A mostly helical surface that mixes greasy side chains with long, charged ones poses an awkward chemical problem. A binder has to cover the hydrocarbon and keep water out, while leaving each nearby charge with either a partner or access to solvent. That is the situation on FlgB, a flagellar basal body rod protein from Deltaproteobacteria, approached here with a 93-residue minibinder. Every structure and outcome below is a computer prediction, and none has been measured.

Target sequence: MKTDFTVSVLAKAMNLRLQKHSAIASNLANADTPGFRPRSVSFEESLQQAVERRDTRQLGGLQARIEITDDGVPRLDGNSVSVDKQMAEMTENSTVYSATAEFLRRKLGMIKRVIE

Starting binder: MIRESYRRALSSLDNYYAFLADLFFEDVLSFEELMKLSEDDADYIISFYKFMIRVFKSLVKSPFISEERKEKARKDIEKLEKIVEEYERKRRQ

Here is the predicted structure of the unmutated complex.
């Protein structure tokens, strides 16, 4: 059983989700900052690819892509943050993080019971 | 914007399903393997399988998951439900 790869993948996924959460929180904190443009964090396709290939090297080197993108038409002060969009993304990201964490917890519990 | 938002939702859910399915089914225990474990240990693993059944059922209902992945998810649910049902029936006799 290749349990160290599985744990590494889940730990990486949770770390990437924390990075995304931090970016979303920063966007929300700057919702009233003139000229501010939100940061977008993406990693899901690259993570899936590393898992499909069972590529430990690709997984270890995987980094989130951080891009500056507008949520919509900038306001008069040049700020393009949409609070509604950022809140929705925060909720989605937190939900997936919690599901992944619960999966990791249960997977570790199973490994201890079967292997030990 | 609307097209971008829809594309992002589809990509995220499909990737998450593939991610979970690959990791989960790598070491699924059969009914016979579960019966070799203590009741406490097997019950823990069955609880994990029930959790995964709920996850897969949620994905099947999503309008953002491809029909190909929904079909695979339905087969995965059926496989897990068979294991859980067989285990619980035997333990309650």

The binder meets FlgB mainly through its first and third helices. Each mutant is built on the current lead, the best design so far, and compared with it. The starting binder is the first lead.

We begin with A18G/E26D in the first helix. A18 has no lasting contact with FlgB, while E26 forms a salt bridge with target R54. One would expect this mutant to bind more weakly than the current lead. It cannot be placed reliably on the target. Glycine may loosen the helix, or the shorter acid may reach less well, but the pair cannot tell us which.

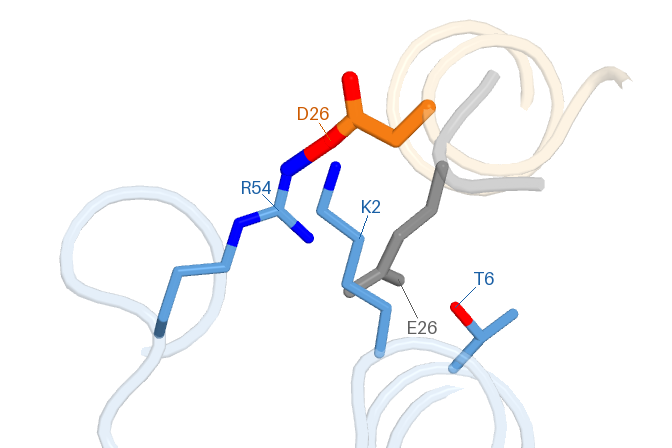
E26D near target K2, T6 and R54, with the old side chain in gray, the new one in orange and target residues in blue. Only one of the repeated predictions is pictured each time, with dashes for its possible hydrogen bonds; the text goes by what most predictions agree on, which may be fewer bonds.

D27Y replaces an aspartate that lies against target K107 and pairs with its charge. Introduced into the current lead, it produces a large predicted loss in binding. No dependable bound structure emerges. Tyrosine both removes the charge and adds bulk, and either could be responsible.

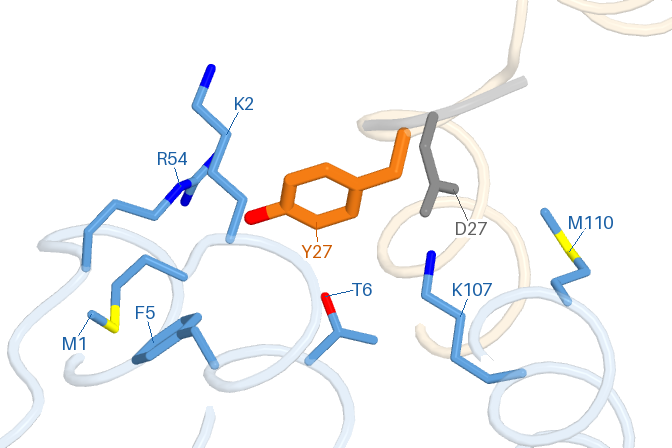
D27Y with target T6, R54, K107 and M110.

F24Y adds a hydroxyl to a ring that rests on target F103. In the model, this seems to hurt binding badly, and the binder's position becomes uncertain. A plausible reading is that the ring sits in greasy surroundings, where a polar group would give up water without finding a partner.

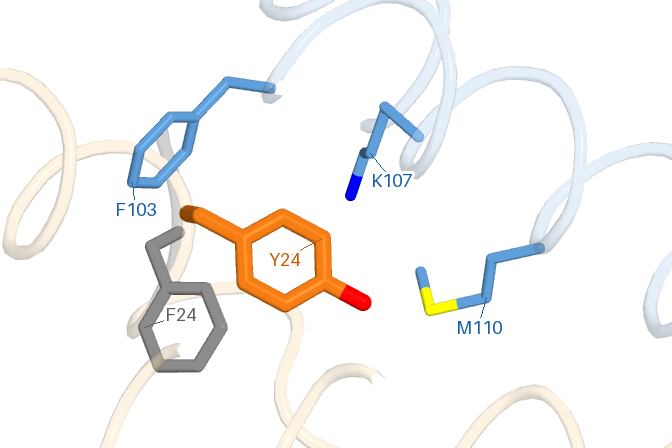
F24Y beside target F103, K107 and M110.

D27A trims the partner of target K107 to a methyl group. One would expect much weaker binding from this mutant, which also lacks a trustworthy placement. Since a small neutral residue fares as poorly as a large one, the missing carboxylate is the likely common cause.

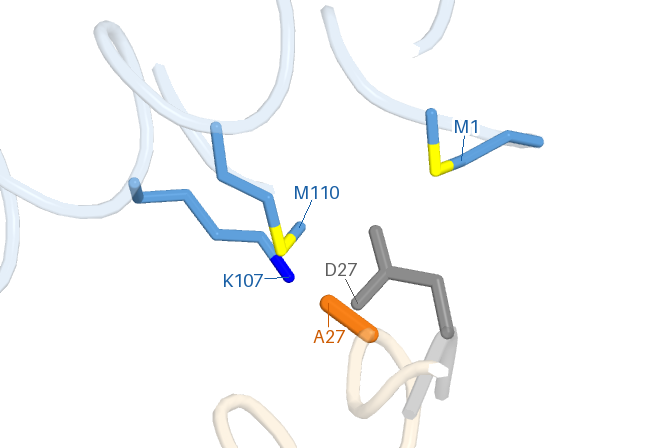
D27A with target M1, K107 and M110.

L20F/S47K alters both helices. L20 leans on target F103, and S47 only grazes target R106. Together the edits produce a predicted loss in binding, with no reliable complex to inspect. The new ring could crowd the interface and the lysine could repel the arginine, but neither is tested alone.

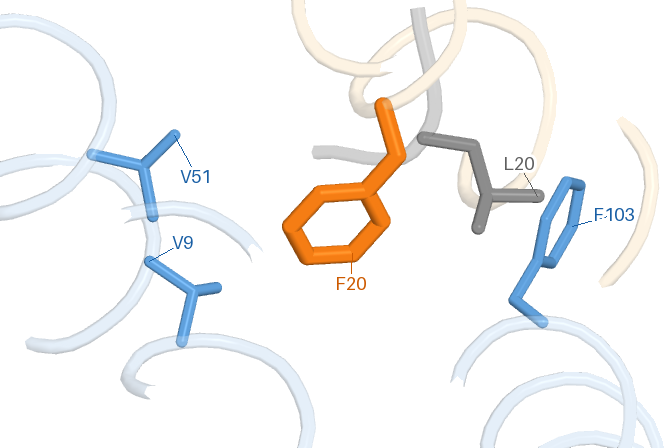
L20F among target V9, V51 and F103.

L13I swaps a leucine with no consistent target contact for its isomer. The prediction is that it helps binding greatly. I13 now lies against target E92 and T95. Farther along, binder Y17 reaches target F103 and binder F24 picks up target T6 and L10, while binder F48 and M52 let go of F103. Isoleucine branches at the beta carbon, next to the backbone, and that shape may let the whole helix seat differently. This mutant becomes the current lead.

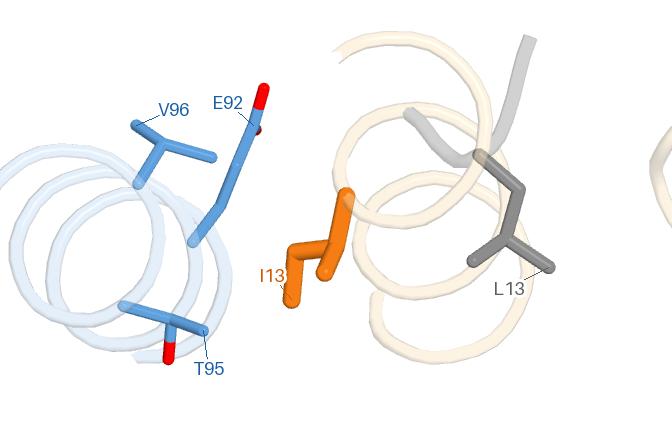
L13I beside target E92, T95 and V96.

Next comes A9G/F19I. Binder A9 brushes target A88 and E92, and binder F19 covers target L47 and V51. One would expect the mutant to bind more weakly than the current lead. G9 loses touch with FlgB, I19 keeps the old partners and adds target Q48, and the binder shifts. Binder S47 gains hydrogen bonding to target R106, but binder S12, I13 and Y17 lose contact with target E92, T95 and F103, respectively. Disturbed seating of the first helix may be the cost, though it cannot be assigned to either edit.

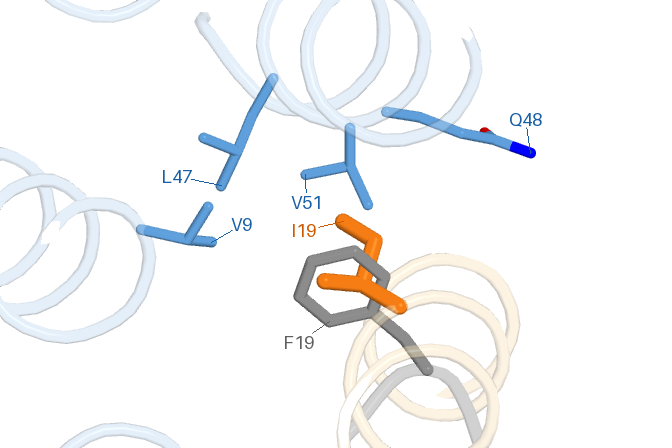
F19I among target V9, L47, Q48 and V51.

L23D puts an acid in place of a leucine that nestles against target T6, V9 and L10. In the current lead, it produces a large loss in predicted binding, and the model finds no convincing arrangement. This patch is largely hydrophobic, so aspartate probably forfeits the packing and pays to shed its water as well.

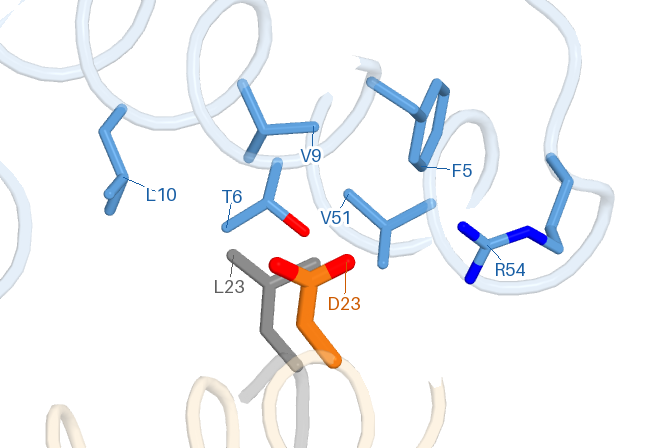
L23D with target T6, V9, L10 and V51.

S5Y enlarges a serine that only skims target D84, K85 and A88. Computationally, it seems to help binding. The tyrosine settles against D84 and K85, and binder F48 regains target F103. A ring can lie along the hydrocarbon portions of charged side chains while their tips stay wet, which may explain the gain. S5Y joins L13I in the current lead.

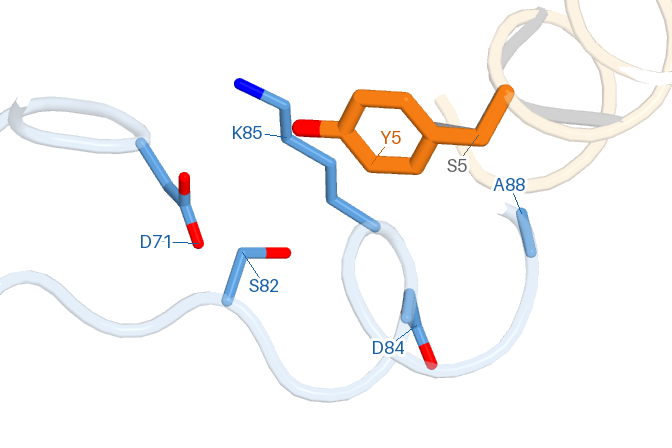
S5Y near target D84, K85 and A88.

Y5V exchanges that ring, with its hold on target D84 and K85, for a compact hydrophobe. One would expect this mutant to bind more weakly. Valine makes only glancing contact with target D84, K85 and A88, much as serine did. Reach and breadth apparently matter more here than greasiness alone, and tyrosine stays.

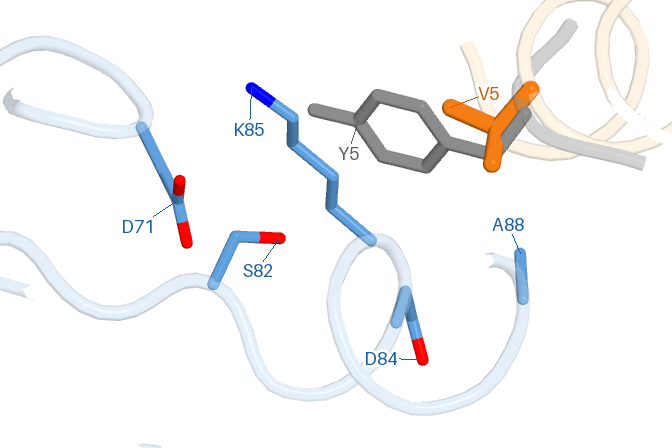
Y5V near target D84, K85 and A88.

E26D now appears by itself. In the current lead, E26 makes just a faint contact with target R54. The edit produces no net change in predicted binding and is not kept. D26 does form a salt bridge with that arginine, but the benefit may be offset by the cost of drawing both charges out of water. This casts suspicion on A18G in the first mutant, although the background has changed since then.

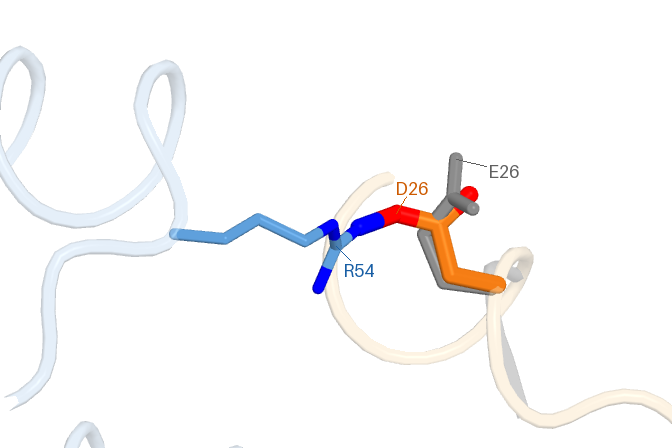
E26D facing target R54.

Y6V removes a binder tyrosine that rests on target A88. It seems not to matter for modelled binding. Valine keeps no stable contact with FlgB, which suggests that the ring's touch on A88 is worth little. The current lead is unchanged.

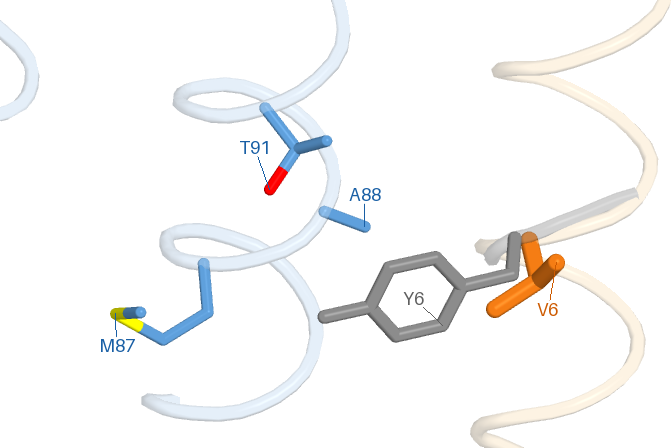
Y6V near target M87, A88 and T91.

F48V/M52L reworks the third helix. Binder F48 spans target F103, R106 and M110, while binder M52 has no persistent target contact. One would expect this mutant to bind much more tightly than the current lead. V48 keeps only M110, and L52 just brushes F103. Binder F24 gains target R106, binder R54 comes near that same positive charge, and binder D41 loses its salt bridge to target R113. These contacts do not readily explain so large a gain. Less crowding around F24 is one possibility, but the credit belongs to the pair, and both edits are carried forward.

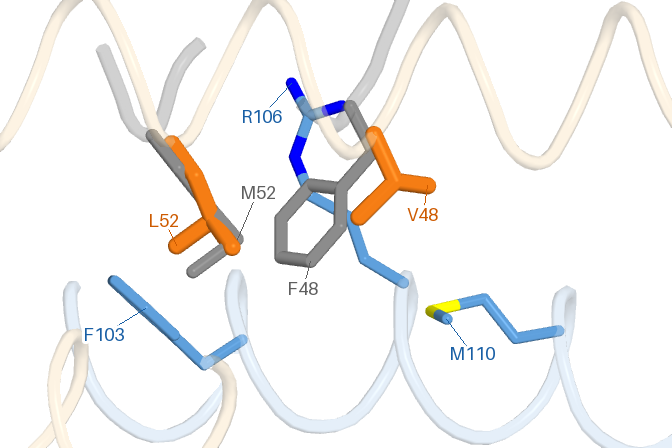
F48V/M52L beside target F103, R106 and M110.

I13T makes a polar residue of the isoleucine, which by now touches target E92, T95 and V96. Introduced into the current lead, it leaves predicted binding about the same. Threonine retains only V96. It shares isoleucine's beta branch, which leucine lacks, so compact shape may count for more than the extent of contact. I13 stays.

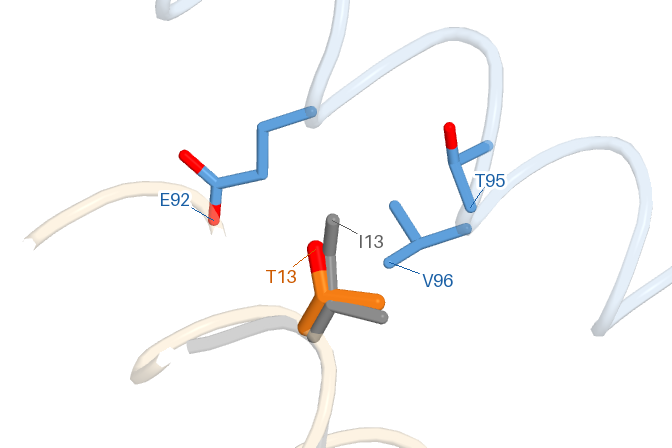
I13T beside target E92, T95 and V96.

F24E charges a position whose ring now reaches target T6, F103, R106, K107 and M110. The edit is predicted to hurt binding severely, and no credible complex is found. The nearby arginine and lysine might look inviting for an acid. Taken with F24Y, though, the result suggests that this spot needs a nonpolar surface against F103, M110 and the stems of those basic residues.

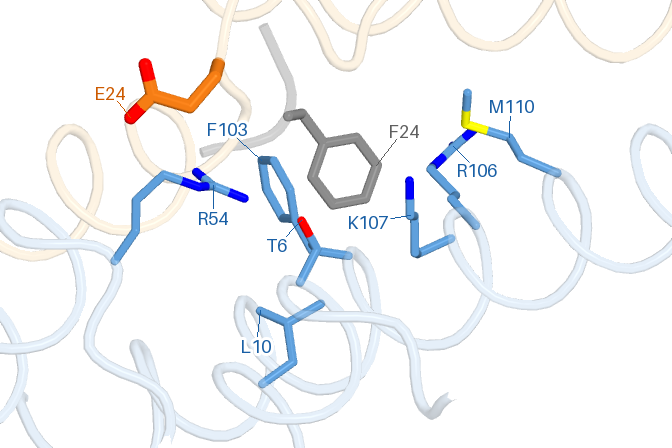
F24E among target T6, F103, R106, K107 and M110.

I13F offers a large aromatic side chain where isoleucine meets target E92, T95 and V96. One would expect far weaker binding than from the current lead. The ring touches target T95, V96 and A99 but gives up E92. Binder S12 also loses target E92 and binder F24 loses target T6, although binder V55 gains target F103. The bulk probably pushes the helix out of its seat, consistent with a preference for compact, beta-branched residues here.

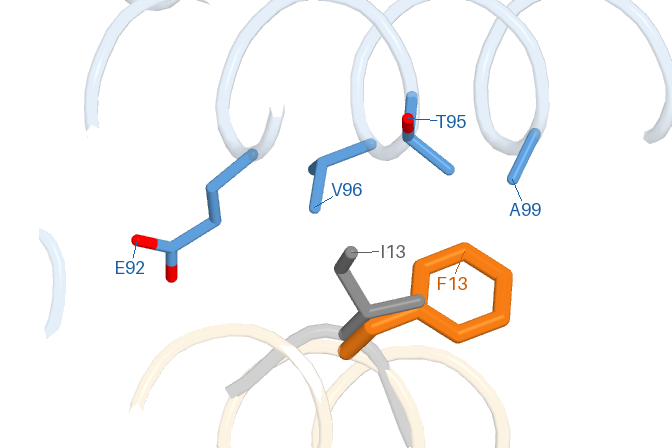
I13F with target E92, T95, V96 and A99.

Y6Q substitutes a flexible amide for the binder ring on target A88. It produces no appreciable change in predicted binding and is not adopted. Like valine, glutamine makes no sustained contact with FlgB. With such different side chains performing alike, this position seems to contribute little.

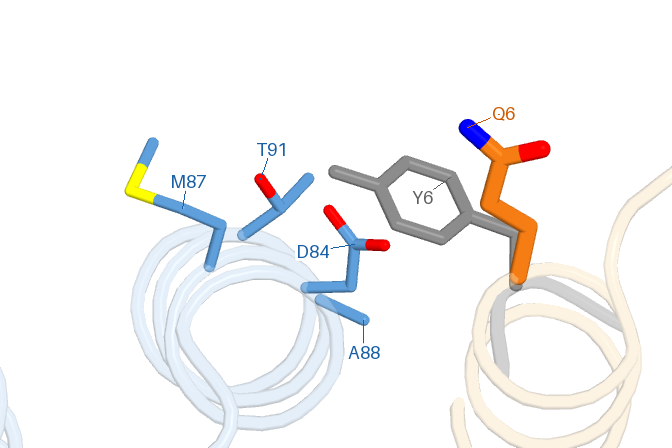
Y6Q near target D84, M87, A88 and T91.

F51L shrinks a binder ring that lies across target E102, F103 and R106. In the model, it seems to hurt binding. Leucine holds on to R106 alone. Binder V48 gains contact with that arginine and binder R54 moves away from it, but neither change makes up the loss. The ring's broad face is probably needed to reach E102 and F103, so F51 stays.

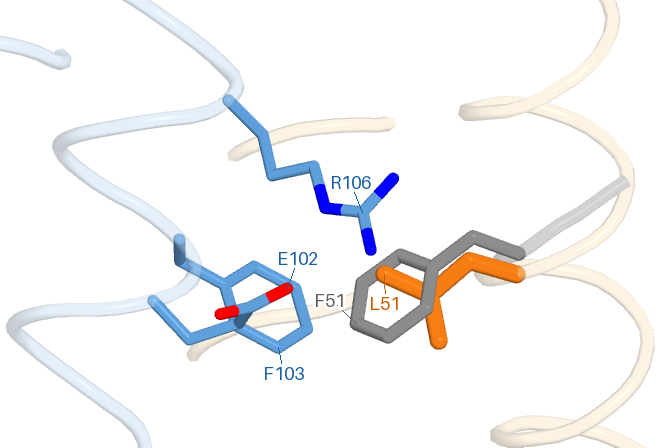
F51L beside target E102, F103 and R106.

The best design overall is therefore S5Y/L13I/F48V/M52L. It is predicted to bind far better than the starting binder, and its modelled interface is confident.

Final binder: MIREYYRRALSSIDNYYAFLADLFFEDVLSFEELMKLSEDDADYIISVYKFLIRVFKSLVKSPFISEERKEKARKDIEKLEKIVEEYERKRRQ

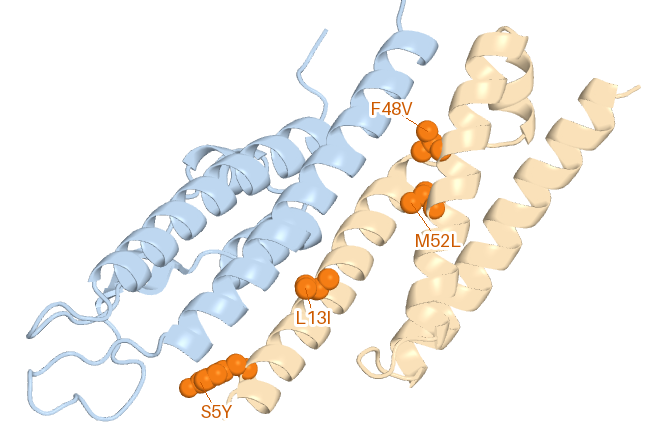
The final complex, with the target in pale blue, the binder in pale orange and side chains that differ from the start as orange spheres.

What the predictions favor against FlgB is a well-fitted hydrophobic center with a specific charge pair beside it. Binder F24 sits among target F103, M110 and their neighbors, binder L23 covers target T6, V9 and L10, and binder F51 spans target E102, F103 and R106. Binder D27 supplies the acid for target K107. Position 13 favors a compact, beta-branched residue near target V96, and position 5 favors a tyrosine that can reach target D84 and K85. In the third helix, valine at 48 and leucine at 52 are favored as a pair.

Binder Y16, Y17, F19 and L20 extend the first helix's contact, and Y44 and I45 lie against target M110, but none of these is tested alone. Binder position 6 is tolerant, and either acid serves at 26. The predictions argue against a charge at binder position 23, a hydroxyl or charge at 24, loss of the acid at 27, a bulky ring at 13, and shrinking the rings at 5 and 51.